Minibinder design against the Gilliamella gp6-like head-tail connector protein

A lone histidine stands at one edge of the binding site on the phage gp6-like head-tail connector protein from Gilliamella, beside leucines and methionines exposed by helices and loops. The binder has 90 residues and meets this surface mainly with its first two helices. All structures and binding outcomes here are computed, not measured.

Target sequence: MALPTIEELKTHINLDHDEDNALLATYANAAKTTIESHLNRKLYNDSVPDSDSNGIVVNDAIKVAILMLAGHWYDNREAVTINGNASVLPLAYQMLINPYRIIPI

Starting binder: SDEEFIKALEQLAKEIQEAIDNGEFSEEEIEELRKELKELIKLVYELDPELFEEAAEVLIELAKILGLDFPPDNAEDLIEYVKEKYEEDN

In silico complex, binder last:
Amino acid sequence: MALPTIEELKTHINLDHDEDNALLATYANAAKTTIESHLNRKLYNDSVPDSDSNGIVVNDAIKVAILMLAGHWYDNREAVTINGNASVLPLAYQMLINPYRIIPI
Amino acid sequence: SDEEFIKALEQLAKEIQEAIDNGEFSEEEIEELRKELKELIKLVYELDPELFEEAAEVLIELAKILGLDFPPDNAEDLIEYVKEKYEEDN
């Protein structure tokens, strides 16, 4: 399984235009970074490089988590960024990917 | 692998049930989890319909834990529900 493409994200959120592609890329990258921080591991599409043995190849759960998080930010883009109190942040994505987490000692 | 994903969903169900039992979620957080579950169901179906069929029973378990008004008790009915709900399954 691989990191979601912009087209997969657009399908997920039912977006039929290209005007927000740069914003979607920003959210997808932010979601990737957020998940990497939570897991304490870098995400890779194909294989983990020898220099980063703690990395993980993106699996189905991680891909779903990225799509959920980025889609949430896009759907709430005015509230999440400006208000900080507008909606409850997505809860399930952390729980879904927790089994893959490396806990720092 | 498909088996690892199913185990992840089972762990999610366990963690949500435990948190509910311990009173750790507000009503607003439960409603957010319901919305997230509907999104999760849609995503799994869109990404891999075969995986969705394997995951359907755990997805039903999650729906019951969260108190979703979910008429189907089986995978076939859940699949049909999702197809009807989202209009396009192709």

Each variant is made from, and compared with, the best design so far, called the incumbent. Substitutions are always in the binder.

The first variant combines D2R, E29F, L33V and E46N. Binder D2 sits near the like-charged target D60, E29 and L33 rest against target L91, and E46 grazes target H12. Introducing these substitutions sharply lowers predicted affinity, and the starting design stays. The variant cannot be placed reliably on the target. Disturbing both partners of L91 may be responsible, but no substitution is isolated.

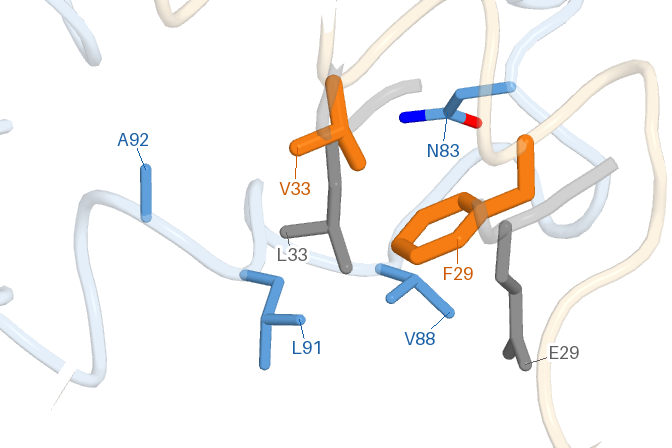
E29F and L33V near target V88, L91 and A92, with old side chains gray, new ones orange and target residues blue. Dashes in these pictures mark polar contacts in a single prediction; only those that persist from model to model count as bonds in the text.

E28N alters a helix 2 glutamate that only brushes target V88. Predicted binding stays level, so the incumbent remains. The asparagine makes no lasting contact, suggesting that this position adds little.

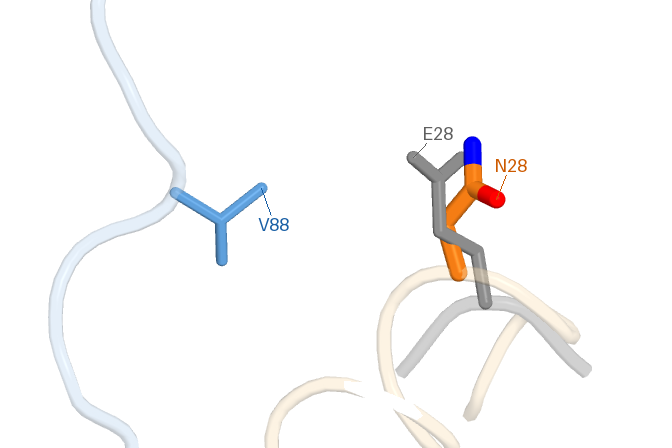
E28N beside target V88.

Next come L12M, L40M and E50K. Binder L12, in helix 1, lies against target A92 and M95, L40 skims target V64, and E50 has no regular partner. The variant is predicted to outperform the incumbent and replaces it. Binder M12 keeps the leucine's partners, M40 reaches target M68, and K50 stays clear. Long, flexible methionines plausibly fill this hydrophobic surface better, though the credit cannot be divided.

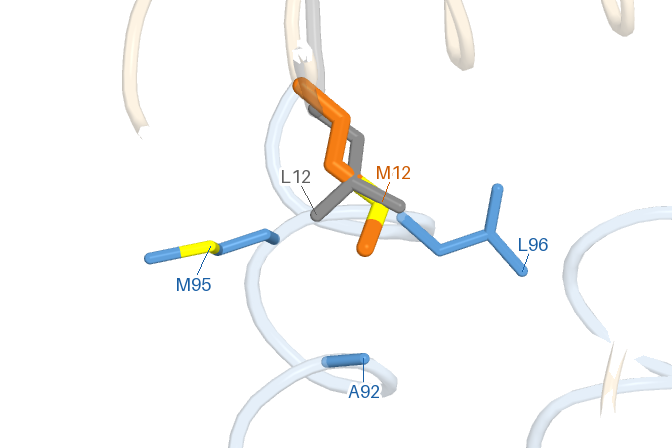
L12M with target A92, M95 and L96.

L33I, E46Y and L47D all fall in helix 2. Binder L33 contacts target L91 and A92, E46 grazes target T11 and H12, and L47 covers target K63 and L67. They yield a binder modelled to grip less firmly, and are dropped. Binder I33 retains only L91, and Y46 finds no stable partner. Binder D47 forms a salt bridge with K63 but leaves L67 and approaches the like-charged target E8. The ion pair probably cannot repay that repulsion and the lost hydrophobic contact.

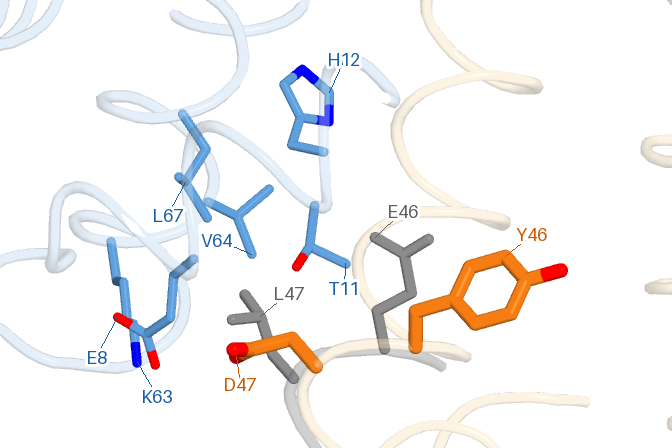
L47D and E46Y among target E8, T11, H12, K63 and L67.

E39I replaces a helix 2 glutamate that leans on target H12. This variant is predicted to bind about as well as the incumbent and is not kept. The isoleucine only skims target H12 and M68, so its hydrophobic surface seems to go largely unused.

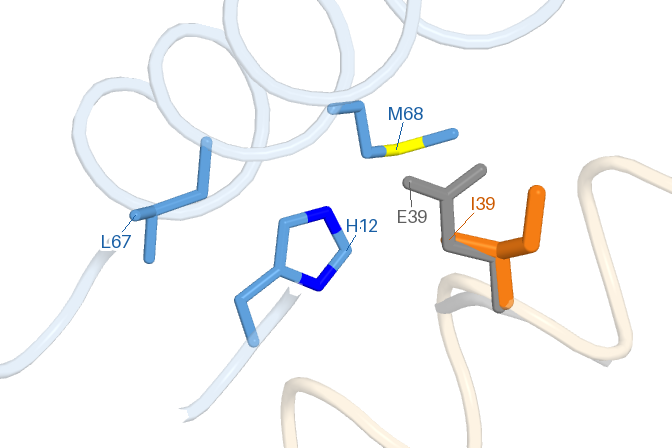
E39I near target H12, L67 and M68.

E4Q removes the charge from a helix 1 residue in slight contact with target Y100. After E4Q, predicted affinity is about the same, and the incumbent stands. A hydrogen bond involving backbone links Q4 to Y100, and binder E32 settles against target L91, but neither brings a clear benefit.

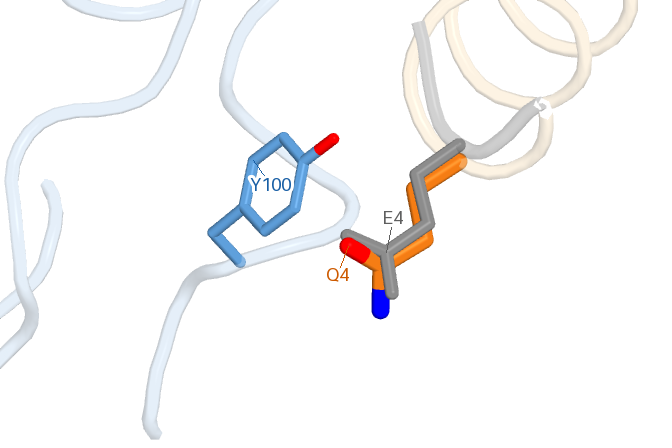
E4Q beside target Y100.

M12I and L33V are tried together. Binder M12 contacts target A92 and M95, while L33 contacts target L91 and A92. Introducing the pair lowers predicted affinity, and it is discarded. No dependable binding geometry emerges. Both new side chains are shorter and branch at the beta carbon, which may keep them from reaching the patch around A92.

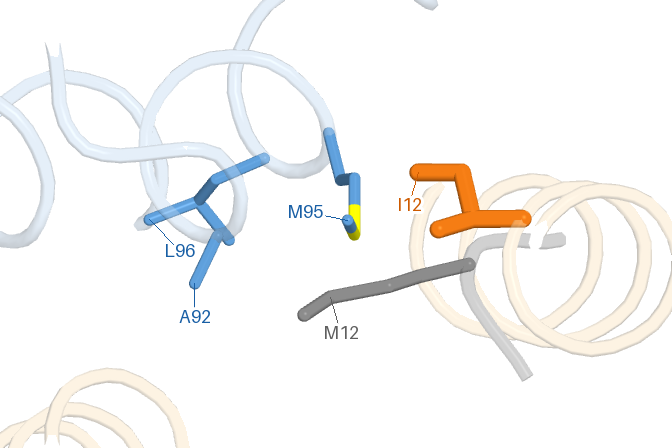
M12I with target A92, M95 and L96.

E4M returns to the glutamate that grazes target Y100. Given this substitution alone, predicted binding rises, and the variant becomes the incumbent. The methionine lies properly against the tyrosine. Since glutamine made no difference, the gain probably comes from nonpolar contact with the ring more than from removing the charge.

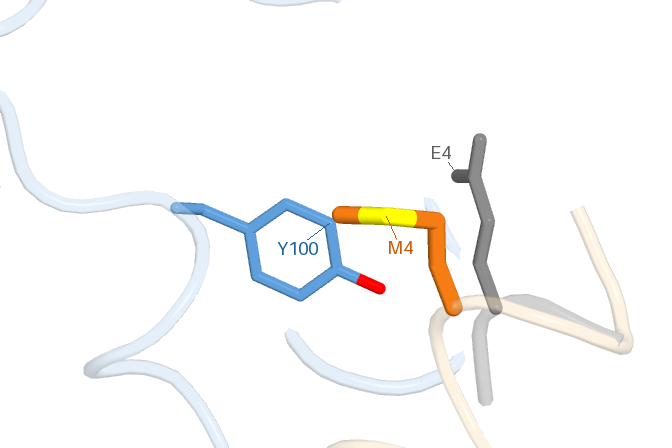
E4M beside target Y100.

The next variant carries E36M, M40I, L47I and D48A. Binder E36 fits among target M68, P90, L91 and A92 and hydrogen-bonds to the backbone of the last two. Binder M40 contacts target M68, L47 meets target K63 and L67, and D48 presses against the like-charged target D60. The variant is predicted to perform far worse than the incumbent and is dropped. Its position on the target is uncertain. E36M is a natural suspect, because methionine cannot reproduce the carboxylate's hydrogen bonds, but the other substitutions may contribute.

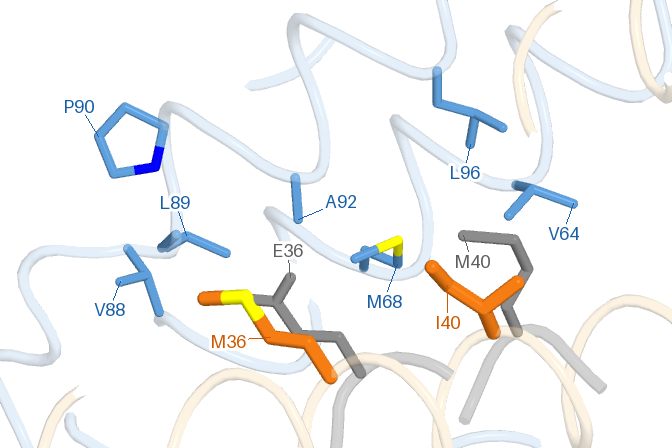
E36M and M40I near target V64, M68, P90 and A92.

M12V, L43N, V44I and D48Y follow. Binder M12 spans target A92, M95 and L96, and L43 sits among target H12, V64 and L67. Binder V44 brushes target V64, while D48 adjoins target D60. The resulting binder is expected to grip far less firmly, so the incumbent stays. Its placement is unreliable. A smaller residue at 12 and a polar one at 43 could weaken two hydrophobic patches at once.

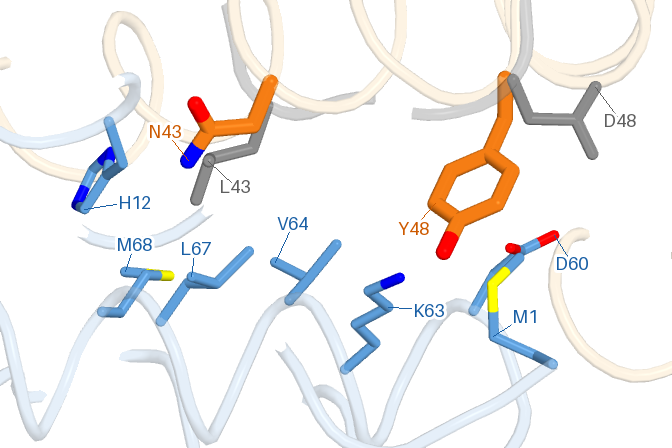
D48Y and L43N near target H12, D60, K63, V64 and L67, with the variant laid onto the earlier design's pose.

F5L is paired with E32Q. Binder F5, in helix 1, contacts target D60, A61 and L96, and E32 contacts target L91. This variant is predicted to bind more avidly than the incumbent and takes its place. Binder L5 lies against D60, A61 and V64, with a backbone-mediated hydrogen bond to D60, while Q32 stays on L91. Binder M4 adds contact with target N59 and a backbone-mediated bond to Y100, and L9 reaches L96. Binder A8 leaves target P99, L47 leaves target K63, and D48 no longer crowds D60. The smaller leucine may let helix 1 reseat, or a neutral amide may suit L91 better.

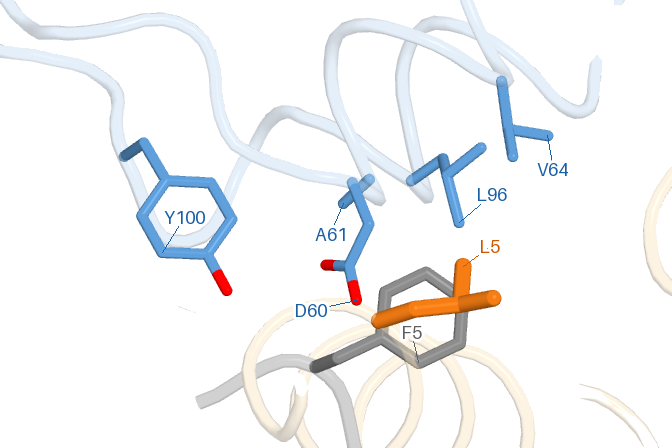
F5L with target D60, A61, V64, L96 and Y100.

L9I, Q32Y, E36Q and E46F come together. Binder L9 rests on target L96, Q32 on L91 and E46 on T11, while E36 hydrogen-bonds to the target backbone at L91 and A92. After these substitutions, predicted affinity is far lower, and none is kept. Binder Q36 loses those bonds and contacts only A92. Binder I9 merely skims L96, Y32 shifts to target V88 and L89, and F46 meets target E8 and T11. Binder F25 and E29 also leave target M95 and L91. Even an amide of similar shape seems unable to replace the carboxylate at 36, although that substitution is not isolated.

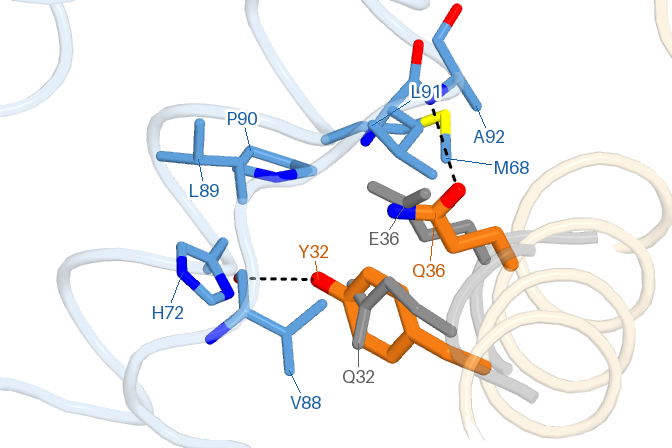
E36Q and Q32Y near target M68, V88, L89, P90, L91 and A92.

M12V alone shortens the residue spanning target A92, M95 and L96. Introducing it lowers predicted affinity, so methionine stays. Valine keeps M95 and L96 but misses A92. Binder E36 also loses its close fit with A92, and L5 loses target V64 and its bond to D60, suggesting that a short side chain here unsettles the wider interface.

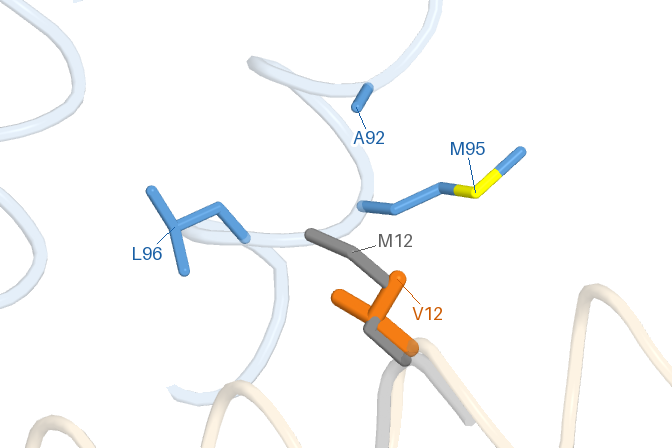
M12V with target A92, M95 and L96.

The next set is D2S, L5F and E39T. Binder D2 has no regular partner, L5 contacts target D60, A61 and V64, and E39 grazes target H12. Predicted binding stays level, and the incumbent remains. Binder S2 brushes D60, T39 still grazes H12, and F5 trades V64 and the hydrogen bond to D60 for target L96. Binder E46 leaves target T11. Position 5 apparently accepts either hydrophobic residue, unless the other substitutions mask a difference.

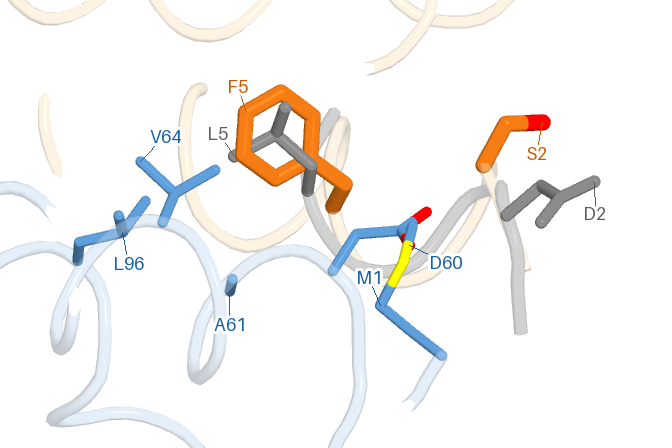
L5F and D2S near target D60, A61, V64 and L96.

M4E, L5F, M12A and Q32E are combined. Binder M4 lies against target N59 and Y100, L5 against D60, A61 and V64, M12 against A92, M95 and L96, and Q32 against L91. The variant is predicted to perform far worse than the incumbent and is discarded. Binder E4 only grazes Y100, A12 retains just M95, E32 loses its partner, and F5 again swaps V64 for L96. Binder A8 and F25 leave target L96 and M95. Stripping nonpolar surface from helix 1 probably explains much of the loss.

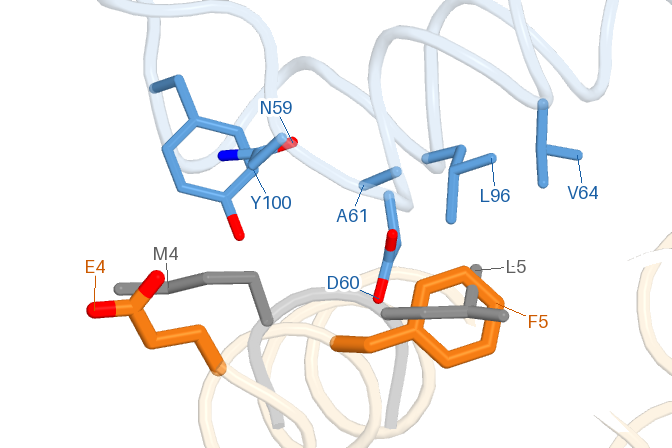
L5F and M4E near target N59, D60, A61, V64, L96 and Y100.

Another variant has D2S, M40I, L43I and E46N. Binder D2 has no steady partner, M40 contacts target M68, L43 contacts target H12, V64 and L67, and E46 contacts target T11. These yield a binder predicted to grip more firmly, which becomes the incumbent. Binder I40 now bridges V64 and M68, I43 and N46 keep their predecessors' partners, and S2 brushes target D60. Binder E39 gains M68 and L47 regains target K63, while L5 loses V64 and its bond to D60. A snugger helix 2 and less negative charge near target E8 and D60 may both help. Evidently isoleucine at 40, part of an earlier large loss, can be accommodated.

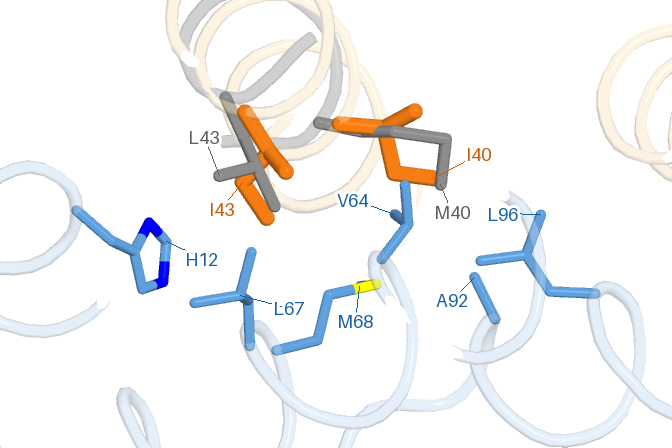
L43I and M40I among target H12, V64, L67 and M68.

M4E, E39T and N46Q follow. Binder M4 contacts target N59 and Y100, E39 hydrogen-bonds to target H12 and contacts M68, and N46 rests on target T11. The variant is expected to bind less avidly than the incumbent and is dropped. Binder E4 and Q46 keep the same partners, while T39 loses its bond and only skims H12 and M68. Since earlier variants tolerate changes at 39, restoring a charge beside the Y100 ring may be the larger cost, though the contacts do not show it.

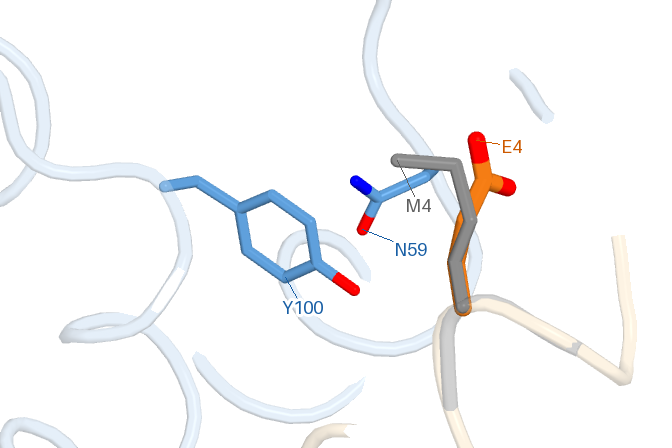
M4E beside target N59 and Y100.

M12I, now alone, replaces the methionine against target A92, M95 and L96. After M12I, predicted affinity is lower, and the incumbent stays. Like valine, isoleucine holds M95 and L96 but misses A92, and binder L9 also leaves L96. Isoleucine is about as bulky as methionine, so reach and shape seem to matter more than volume.

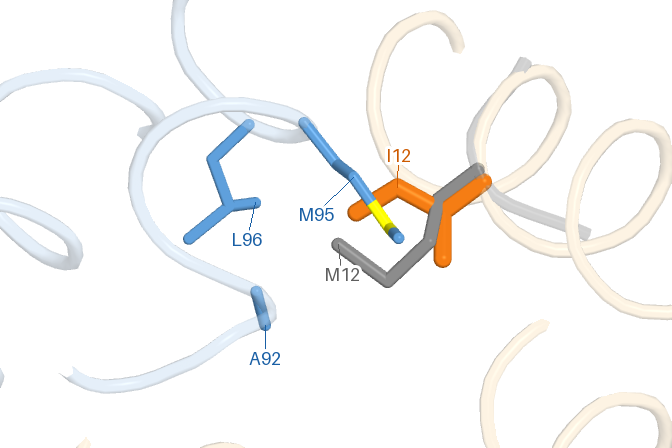
M12I with target A92, M95 and L96.

M4F, L5H and I43V are made together. Binder M4 contacts target N59 and Y100, L5 contacts D60 and A61, and I43 contacts H12, V64 and L67. Introducing them greatly lowers predicted affinity, and they are not kept. The variant has no well-defined place on the target. A rigid ring at 4, a polar ring at 5 or a shorter side chain at 43 could each be responsible.

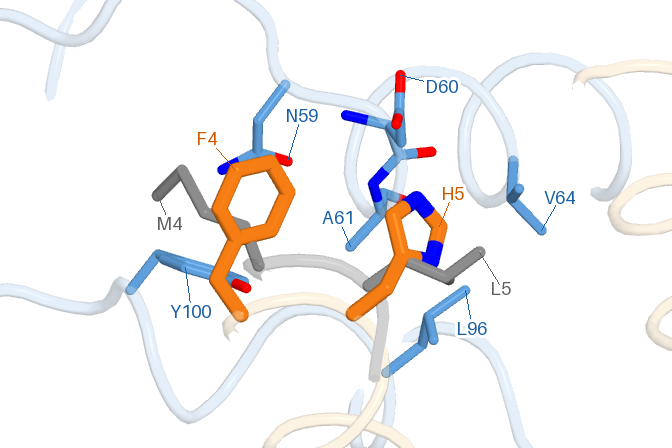
L5H and M4F near target N59, D60, A61, V64 and Y100.

The best design overall carries D2S, E4M, F5L, L12M, E32Q, L40I, L43I, E46N and E50K. It is predicted to bind far better than the start, with a confidently modelled interface.

Final binder: SSEMLIKALEQMAKEIQEAIDNGEFSEEEIEQLRKELKEIIKIVYNLDPKLFEEAAEVLIELAKILGLDFPPDNAEDLIEYVKEKYEEDN

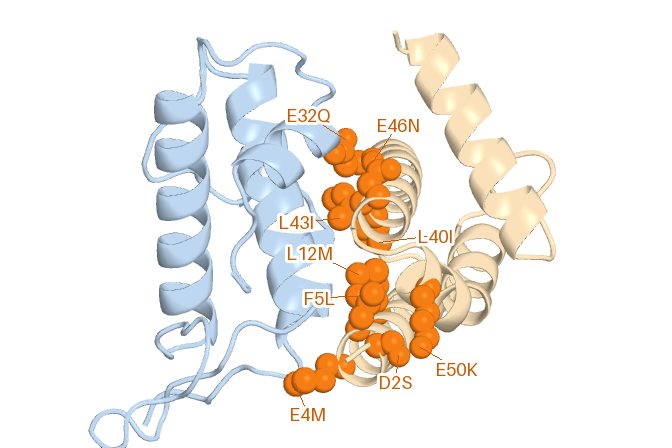
The final complex, with the target pale blue, the binder pale orange and side chains that differ from the start as orange spheres.

The predictions favor two largely hydrophobic helices with a polar anchor. On binder helix 1, single substitutions support methionine at 4, against target Y100, and at 12, reaching across target A92, M95 and L96. Position 5, over target D60 and A61, appears to take leucine or phenylalanine.

On helix 2, they favor retaining E36, which hydrogen-bonds to the target backbone at L91 and A92, with L33 beside L91. Isoleucines at 40 and 43 and leucine at 47 cover target V64, L67 and M68, and I43 also meets target H12. This evidence comes from combined substitutions and is less certain. Binder positions 28 and 39 look tolerant.

The predictions argue against short or beta-branched residues at binder position 12 and, more tentatively, at 33. They also disfavor replacing E36, returning glutamate to 4, or putting polar or acidic side chains at 43 and 47, even where a salt bridge is on offer.